Researcher: The target is an HU family DNA-binding protein, possibly just one domain of it: MSEAADPGDELADQVSRTTGLTPEDARRVVADVLAYFTETTEEYVRRRHRELQTYGVRNDEIFARLGTELRHRPVRSPALSARQLRRIVYG

The starting binder is a nanobody: EVQLVESGGGLVQPGGSLRLSCAASGRTSNIEYNGWFRQAPGKGRELVASIRASTGKTYYPDSVEGRFTISRDNAKRMVYLQMNSLRAEDTAVYYCAALVPGLFGRATTYWGQGTQVTVSS

The two are predicted to dock like this:
């Protein structure tokens, strides 16, 4: 019996066909949407902190920006203070 | 997708200067940060300069502060690294990088192929 195609690839193909996006753009859109729904708030905070810290952004600025980002995500996230965000990253 | 291509690497004497260039192509309108990183043999990749696209704010680690300058030319889609007062310890492969936001805060870093800088007497 042959295995079905990866469900994410099938979804990307559908997005490409119905929207006219290139296959590469459709794959990026699908990957972003799937990651958003599977990533917990704590995982988001840790990932985003690493991304900004890699470019030299200091923690005070990172946590201020994370607070703003969490308030504006499409699915409501808990409001977190800078101290709560620091605890997520550092323990 | 974003493609980054570095140029300007080479051999230079200690105390010399070198200017690296990074040409960006593809979907570059939403770059959040540009950065230059370097990697010496047997070491991890480290940041040497970054610039926030929206504000122009720059960052440099202590090891290069005062010697290296990052700049952007938005119209030409270019990022530059001016390296002055070069030292043997600056010898590394230098990579241009761009942090590009995706949907829902899903950012991705795109990397160039790297350009070799060798500082040798």
């Amino acid at each position: 019996m042959s295995e079905a195609a990866d469900p994410g690839d099938e979804l990307a193909d559908q997005v490409s066909r119905t929207t006219g996006l290139t296959p590469e753009d459709a794959r990026r859109v699908v990957a972003d949407v799937l990651a958003y729904f599977t990533e917990t708030t704590e995982e988001y905070v840790r990932r985003r902190h690493r991304e900004l810290q890699t470019y030299g952004v200091r923690n005070d600025e990172i946590f201020a920006r994370l607070g703003t980002e969490l308030r504006h995500r499409p699915v409501r996230s808990p409001a977190l203070s800078a101290r709560q965000l620091r605890r997520i990253v550092y323990g | 997708e974003v493609q980054l291509v570095e140029s300007g690497g080479g051999l230079v004497q200690p105390g010399g200067s070198l200017r690296l260039s990074c040409a960006a192509s593809g979907r570059t309108s939403n770059i959040e940060y540009n950065g230059w990183f370097r990697q010496a043999p047997g070491k991890g990749r480290e940041l040497v300069a970054s610039i926030r696209a929206s504000t122009g704010k720059t960052y440099y680690p202590d090891s290069v502060e005062g010697r290296f300058t990052i700049s952007r030319d938005n119209a030409k889609r270019m990022v530059y690294l001016q390296m002055n007062s070069l030292r043997a310890e600056d010898t590394a492969v230098y990579y241009c990088a761009a942090l590009v936001p995706g949907l829902f805060g899903r950012a991705t870093t795109y990397w160039g192929q790297g350009t070799q800088v060798t500082v040798s007497s």

Numbering runs sequentially along each chain, without an antibody scheme. Where does the nanobody sit?

Modeller: On a mostly helical surface. Its CDR3 lies along target V29, D32, V33 and Y36 and reaches R47, while side chains from all three CDRs and the framework gather around target Y55. CDR1 and CDR2 add salt bridges. The structures and all effects on binding are computed, with no experiment behind them.

Researcher: Each variant is compared with the incumbent, the best design so far. What do the binder mutations Y33→W and T109→I do?

Modeller: The variant ranks far worse. Y33 in CDR1 rests against target Y55 and V57 and hydrogen-bonds to R65, while T109 in CDR3 hydrogen-bonds to target Y55. The variant has no reliable pose, so its contacts are unknown, and either mutation could be responsible.

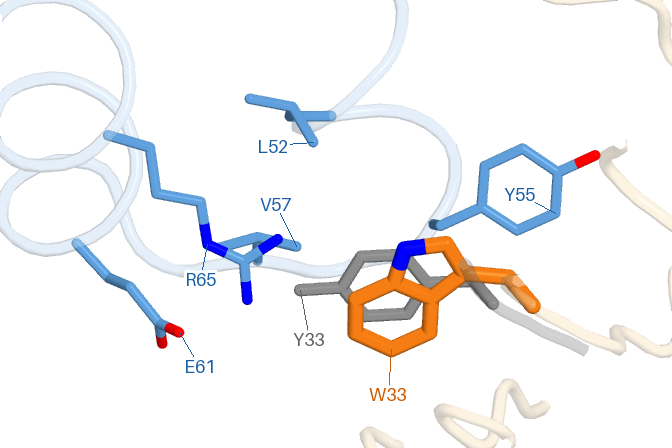
Binder Y33→W near target Y55, V57 and R65, with the old side chain gray, the new one orange and target residues blue. Each close-up shows one of several predicted models, with close polar atoms joined by dashes; the description keeps to bonds found in a majority of the models.

Researcher: And E32→Q with T109→F?

Modeller: That pair ranks worse, again without a dependable pose. E32 in CDR1 forms salt bridges with target R48 and R65. Glutamine lacks the charge for those, and phenylalanine lacks threonine's hydroxyl, so both are plausible causes.

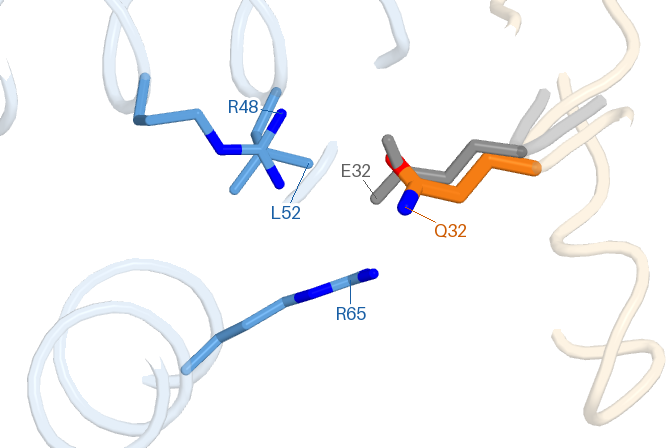
Binder E32→Q beside target R48, L52 and R65.

Researcher: What about L99→V and R106→I in CDR3?

Modeller: Together they rank worse. Binder V99 still touches target Y55. I106 keeps arginine's packing against target A35 and R47 but loses D32 and the salt bridge to E39. Binder T109's hydrogen bond also goes. Losing a polar partner for target E39 may matter, though this variant cannot isolate that.

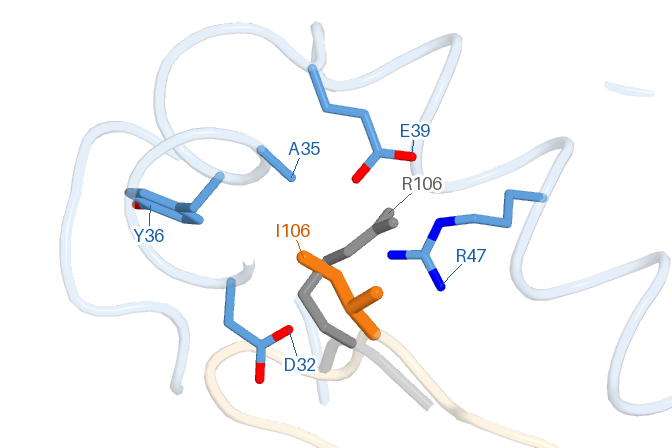
Binder R106→I among target D32, A35, Y36, E39 and R47.

Researcher: How does G102→D fare?

Modeller: It ranks about level, so the starting design stays the incumbent. This CDR3 glycine only grazes target R28 and D32, and aspartate finds no lasting partner. Binder R106 stops packing against target D32, at no evident cost.

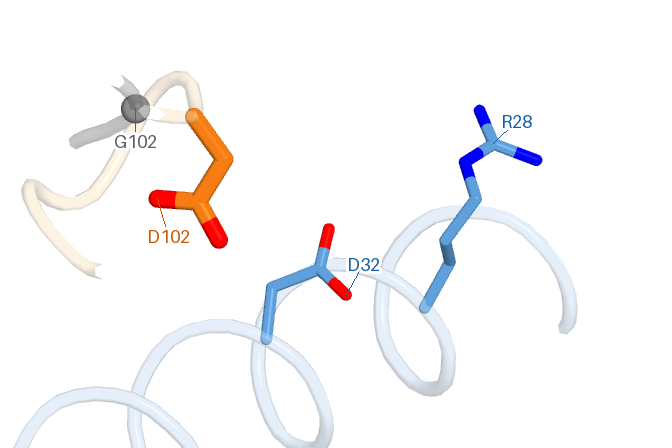
Binder G102→D near target R28 and D32.

Researcher: What does E32→Q do alone?

Modeller: It ranks worse. Both salt bridges disappear, and glutamine merely brushes target R48, L52 and R65. Since the two side chains have similar shapes, the negative charge probably does the work, despite target E69 nearby.

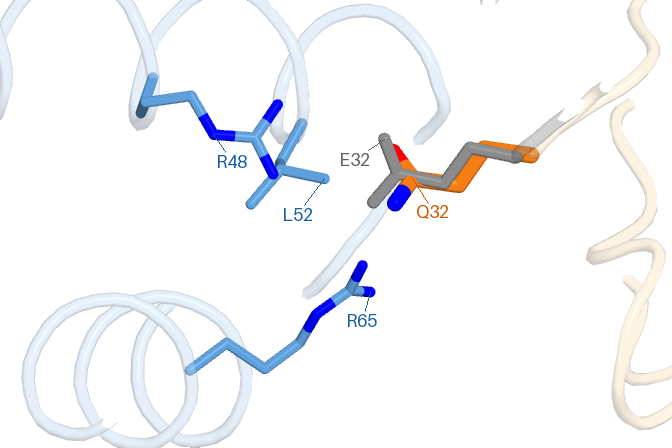
Binder E32→Q with target R48, L52 and R65.

Researcher: And S50→V with V100→L?

Modeller: This variant ranks far worse and cannot be placed with confidence. S50 in CDR2 sits against target Y55 and hydrogen-bonds to its backbone, while V100 in CDR3 hardly reaches target R28. A branched valine might crowd Y55, but the leucine cannot be excluded as the cause.

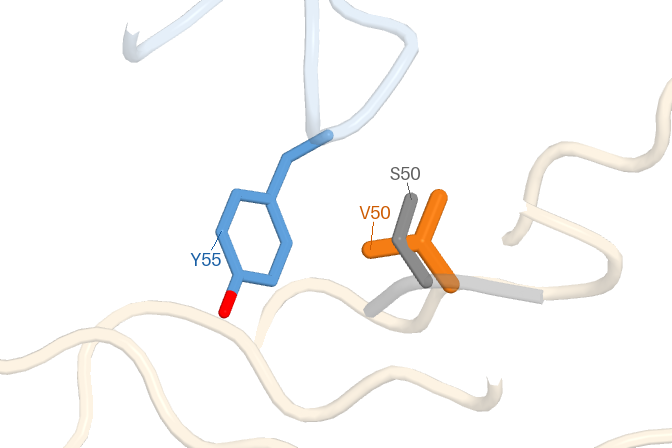
Binder S50→V next to target Y55.

Researcher: What happens with E32→Y?

Modeller: The ranking is worse, and the pose is uncertain. Tyrosine can stack against arginine, but like glutamine it cannot form the salt bridges to target R48 and R65. Both results suggest a need for negative charge here.

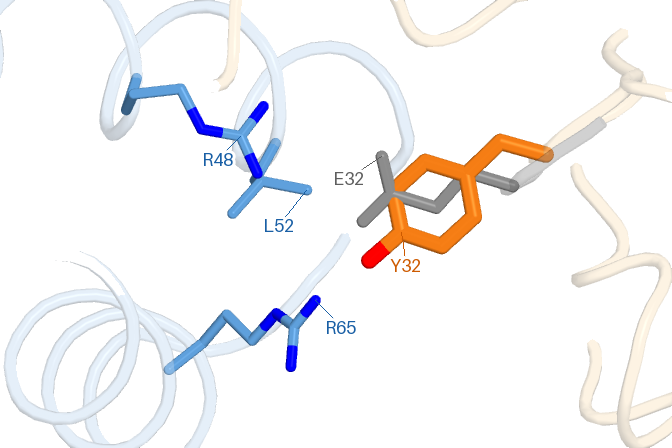
Binder E32→Y alongside target R48, L52 and R65.

Researcher: How about S50→G and G105→Y?

Modeller: They rank better, and the variant becomes the incumbent. In CDR3, Y105 keeps glycine's backbone hydrogen bond to target R47 and adds packing against Y44, R48 and E69. Binder G50 gives up its hydrogen bond and most of its contact with target Y55, and T109's bond to that residue goes too. The new packing seems the likelier source of the gain, but neither mutation appears alone.

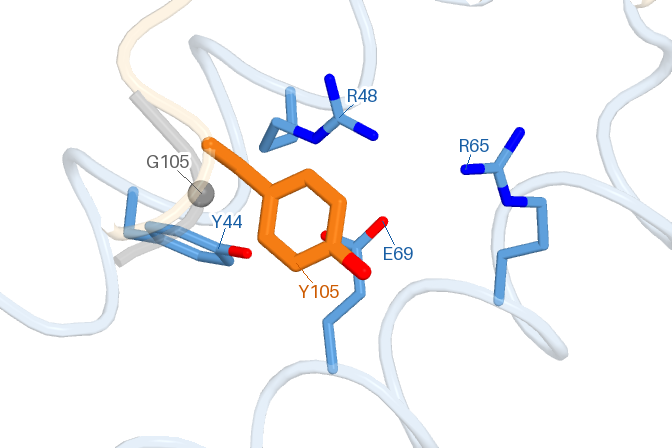
Binder G105→Y among target Y44, R48, R65 and E69.

Researcher: What does R106→Q do to that design?

Modeller: It ranks better and is carried forward. Glutamine still packs against target D32 and A35 and keeps the backbone hydrogen bond to R28. It trades the salt bridge with target E39 for a hydrogen bond, and no longer holds a positive charge beside target R47. My inference is that it relieves repulsion while still satisfying E39, which isoleucine cannot do.

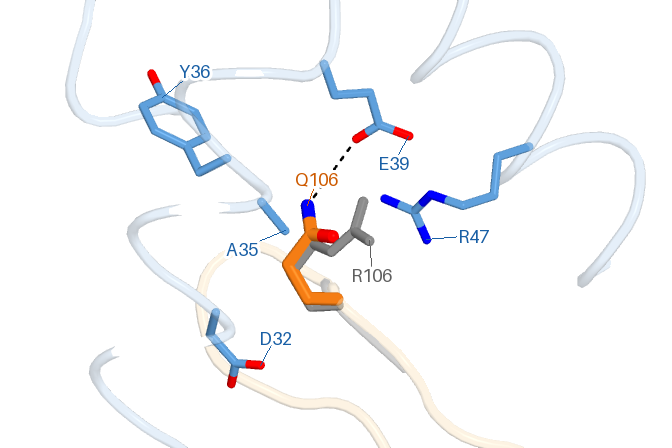
Binder R106→Q with target D32, A35, Y36, E39 and R47.

Researcher: And Y59→K in CDR2?

Modeller: That ranks worse. The tyrosine covers target G56, V57 and E61 and hydrogen-bonds to E61. Lysine might seem suited to a glutamate, yet it retains only the G56 contact. A backbone hydrogen bond gained between binder F104 and target R73 apparently cannot make up for the ring.

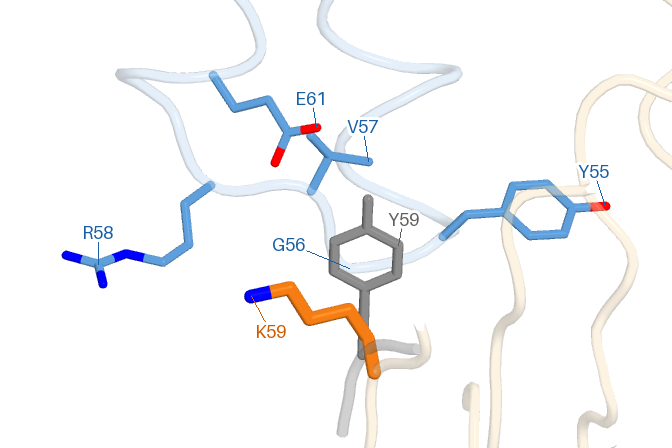
Binder Y59→K near target Y55, G56, V57, R58 and E61.

Researcher: What comes of P101→L with T109→E?

Modeller: The pair ranks better, giving a new incumbent. Binder T109 has only slight contact with target Y55 by now, whereas the longer glutamate packs against it and hydrogen-bonds to it. L101 in CDR3 just skims target R28 and R48, and binder Q106 loses its backbone bond to R28. The contacts point toward E109, though the credit cannot be separated.

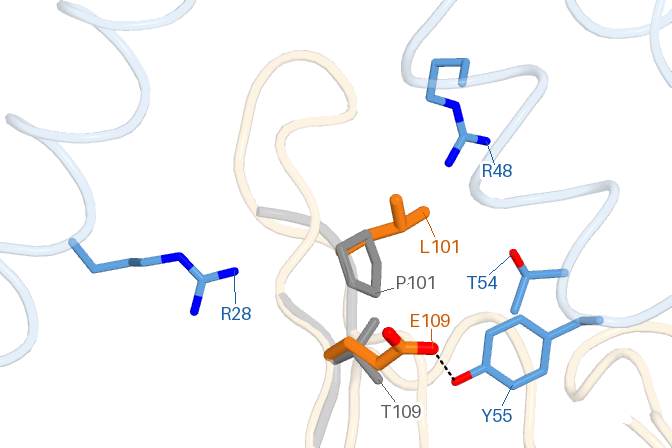
Binder T109→E and P101→L with target R28, R48, T54 and Y55.

Researcher: What about Y33→K and G102→N?

Modeller: These rank far worse, with no trustworthy pose. The incumbent's Y33 packs against target L52, Y55 and V57 and hydrogen-bonds to R65. Lysine removes the ring and could bring a like charge near that arginine. Since binder position 102 tolerates aspartate, I suspect the lysine, although asparagine could contribute.

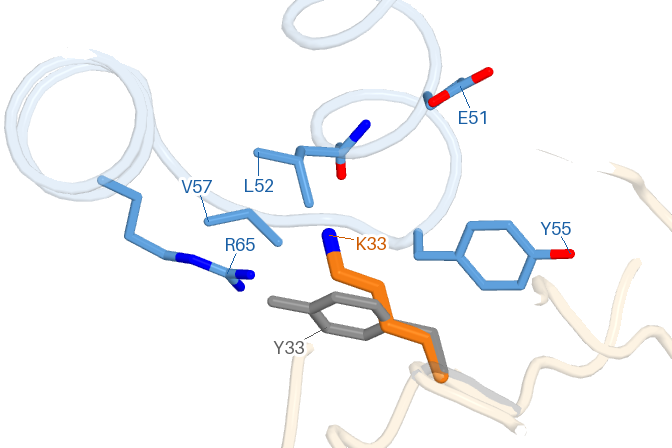
Binder Y33→K, superposed on the earlier design's pose, with target E51, L52, Y55, V57 and R65.

Researcher: And L101→W with F104→V, both in CDR3?

Modeller: The result ranks worse. Binder W101 gains packing against target R48, but V104 reaches only Y36, where phenylalanine also covers V33 and P74. Binder Y105 shifts from target R48 and E69 toward H72, R73 and P74, and Q106 loses its bond to target E39. The loop seems to rearrange, whether from losing one ring or gaining the other.

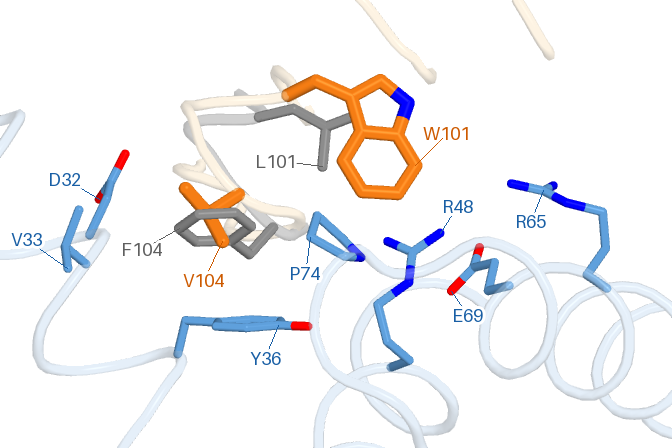
Binder F104→V and L101→W with target D32, V33, Y36, R48, R65, E69 and P74.

Researcher: How do G35→L and A98→L fare?

Modeller: They rank far worse. Both small residues, in CDR1 and CDR3 respectively, lie at the edge of contact with target Y55. Binder L35 now presses against it, while L98 makes no stable target contact. Binder F37 loses target Y55 and L99 loses target E51, despite new packing by binder K57 and Y105. The added bulk may disturb the pocket around Y55.

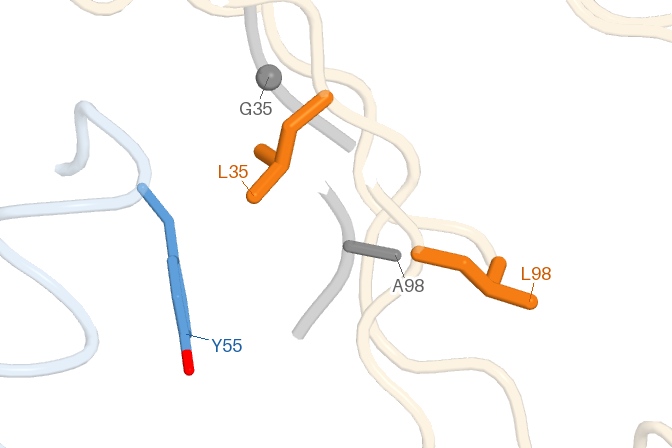
Binder G35→L and A98→L around target Y55.

Researcher: What does Y105→H do?

Modeller: The ranking is essentially unchanged, and tyrosine stays. Histidine makes the same contacts with target Y44, R48 and E69 and the same backbone bond to R47, so tyrosine's hydroxyl seems dispensable.

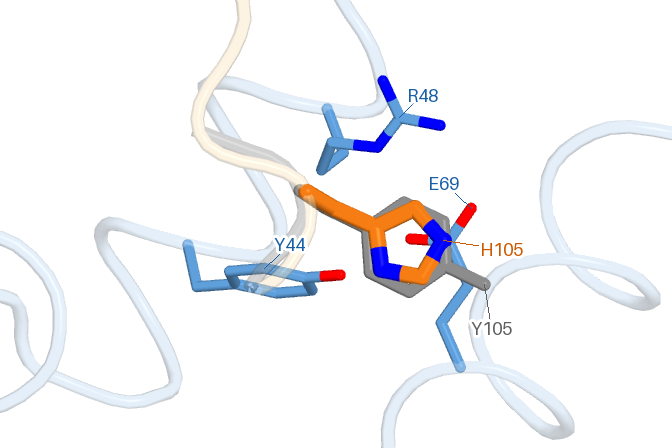
Binder Y105→H beside target Y44, R48 and E69.

Researcher: And A97→S with Y105→I?

Modeller: This ranks about the same, so neither is adopted. S97 in CDR3 keeps alanine's packing against target Y55 and adds a hydrogen bond. Binder I105 loses target Y44 but keeps R48, E69 and the backbone bond to R47. Position 105 may not need a ring, unless a gain at 97 masks a loss.

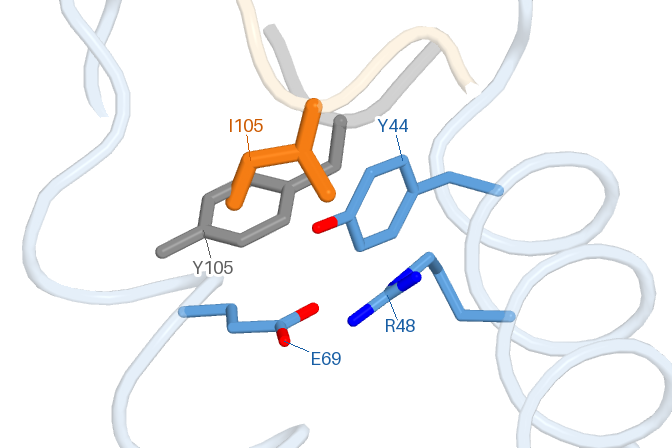
Binder Y105→I beside target Y44, R48 and E69.

Researcher: What about T108→I and E109→A?

Modeller: The variant ranks far worse, and its pose is unreliable. T108 in CDR3 scarcely meets target R28, while E109 packs and hydrogen-bonds against target Y55. Alanine cannot make that bond, nor can isoleucine or phenylalanine, but each comes with a second mutation, so the explanation stays tentative.

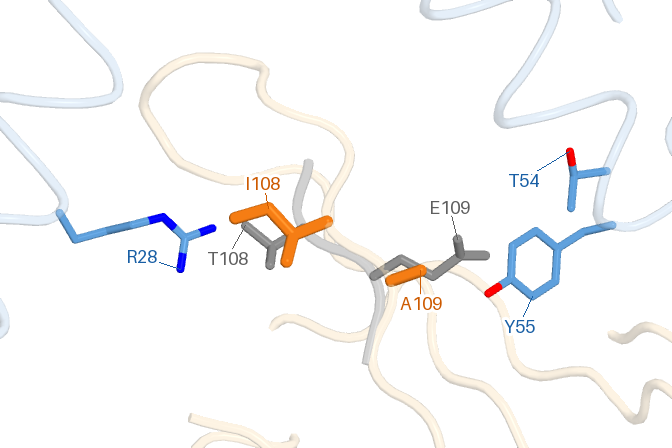
Binder E109→A and T108→I, superposed on the earlier design's pose, with target R28, T54 and Y55.

Researcher: Which design is best overall?

Modeller: The one carrying S50→G, P101→L, G105→Y, R106→Q and T109→E. It ranks far better than the start, and its predicted interface is moderately confident.

Its sequence is: EVQLVESGGGLVQPGGSLRLSCAASGRTSNIEYNGWFRQAPGKGRELVAGIRASTGKTYYPDSVEGRFTISRDNAKRMVYLQMNSLRAEDTAVYYCAALVLGLFYQATEYWGQGTQVTVSS

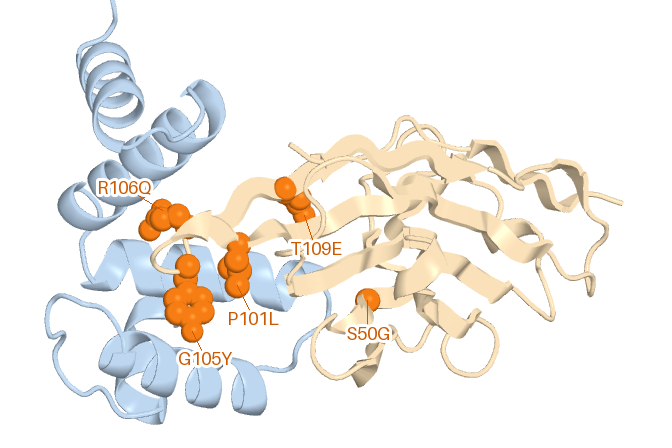
The final complex, with the target pale blue, the binder pale orange and side chains that differ from the start as orange spheres.

Researcher: What does this target want from a binder?

Modeller: The predictions favor a close-fitting pocket for target Y55, lined by binder Y33, F37, L47, A97 and L99, with a hydrogen-bonding side chain such as glutamate at 109. They favor an acid at binder 32 for target R48 and R65, and tyrosine at binder 59 over target G56, V57 and E61.

Along CDR3, the preferred design sets L103 against target V29 and D32, and F104 against target V33, Y36 and P74. Binder 105 seems to want a side chain that reaches target R48 and E69, with tyrosine, histidine and possibly isoleucine all serving. At binder 106, neutral, polar glutamine suits the space between target E39 and R47.

The clearest things to avoid are losing the charge at binder 32, putting lysine at 59 and keeping arginine at 106. On evidence from paired mutations only, the predictions also discourage replacing binder Y33, shrinking F104, making 109 nonpolar or adding bulk at 35, 50 and 98 around target Y55.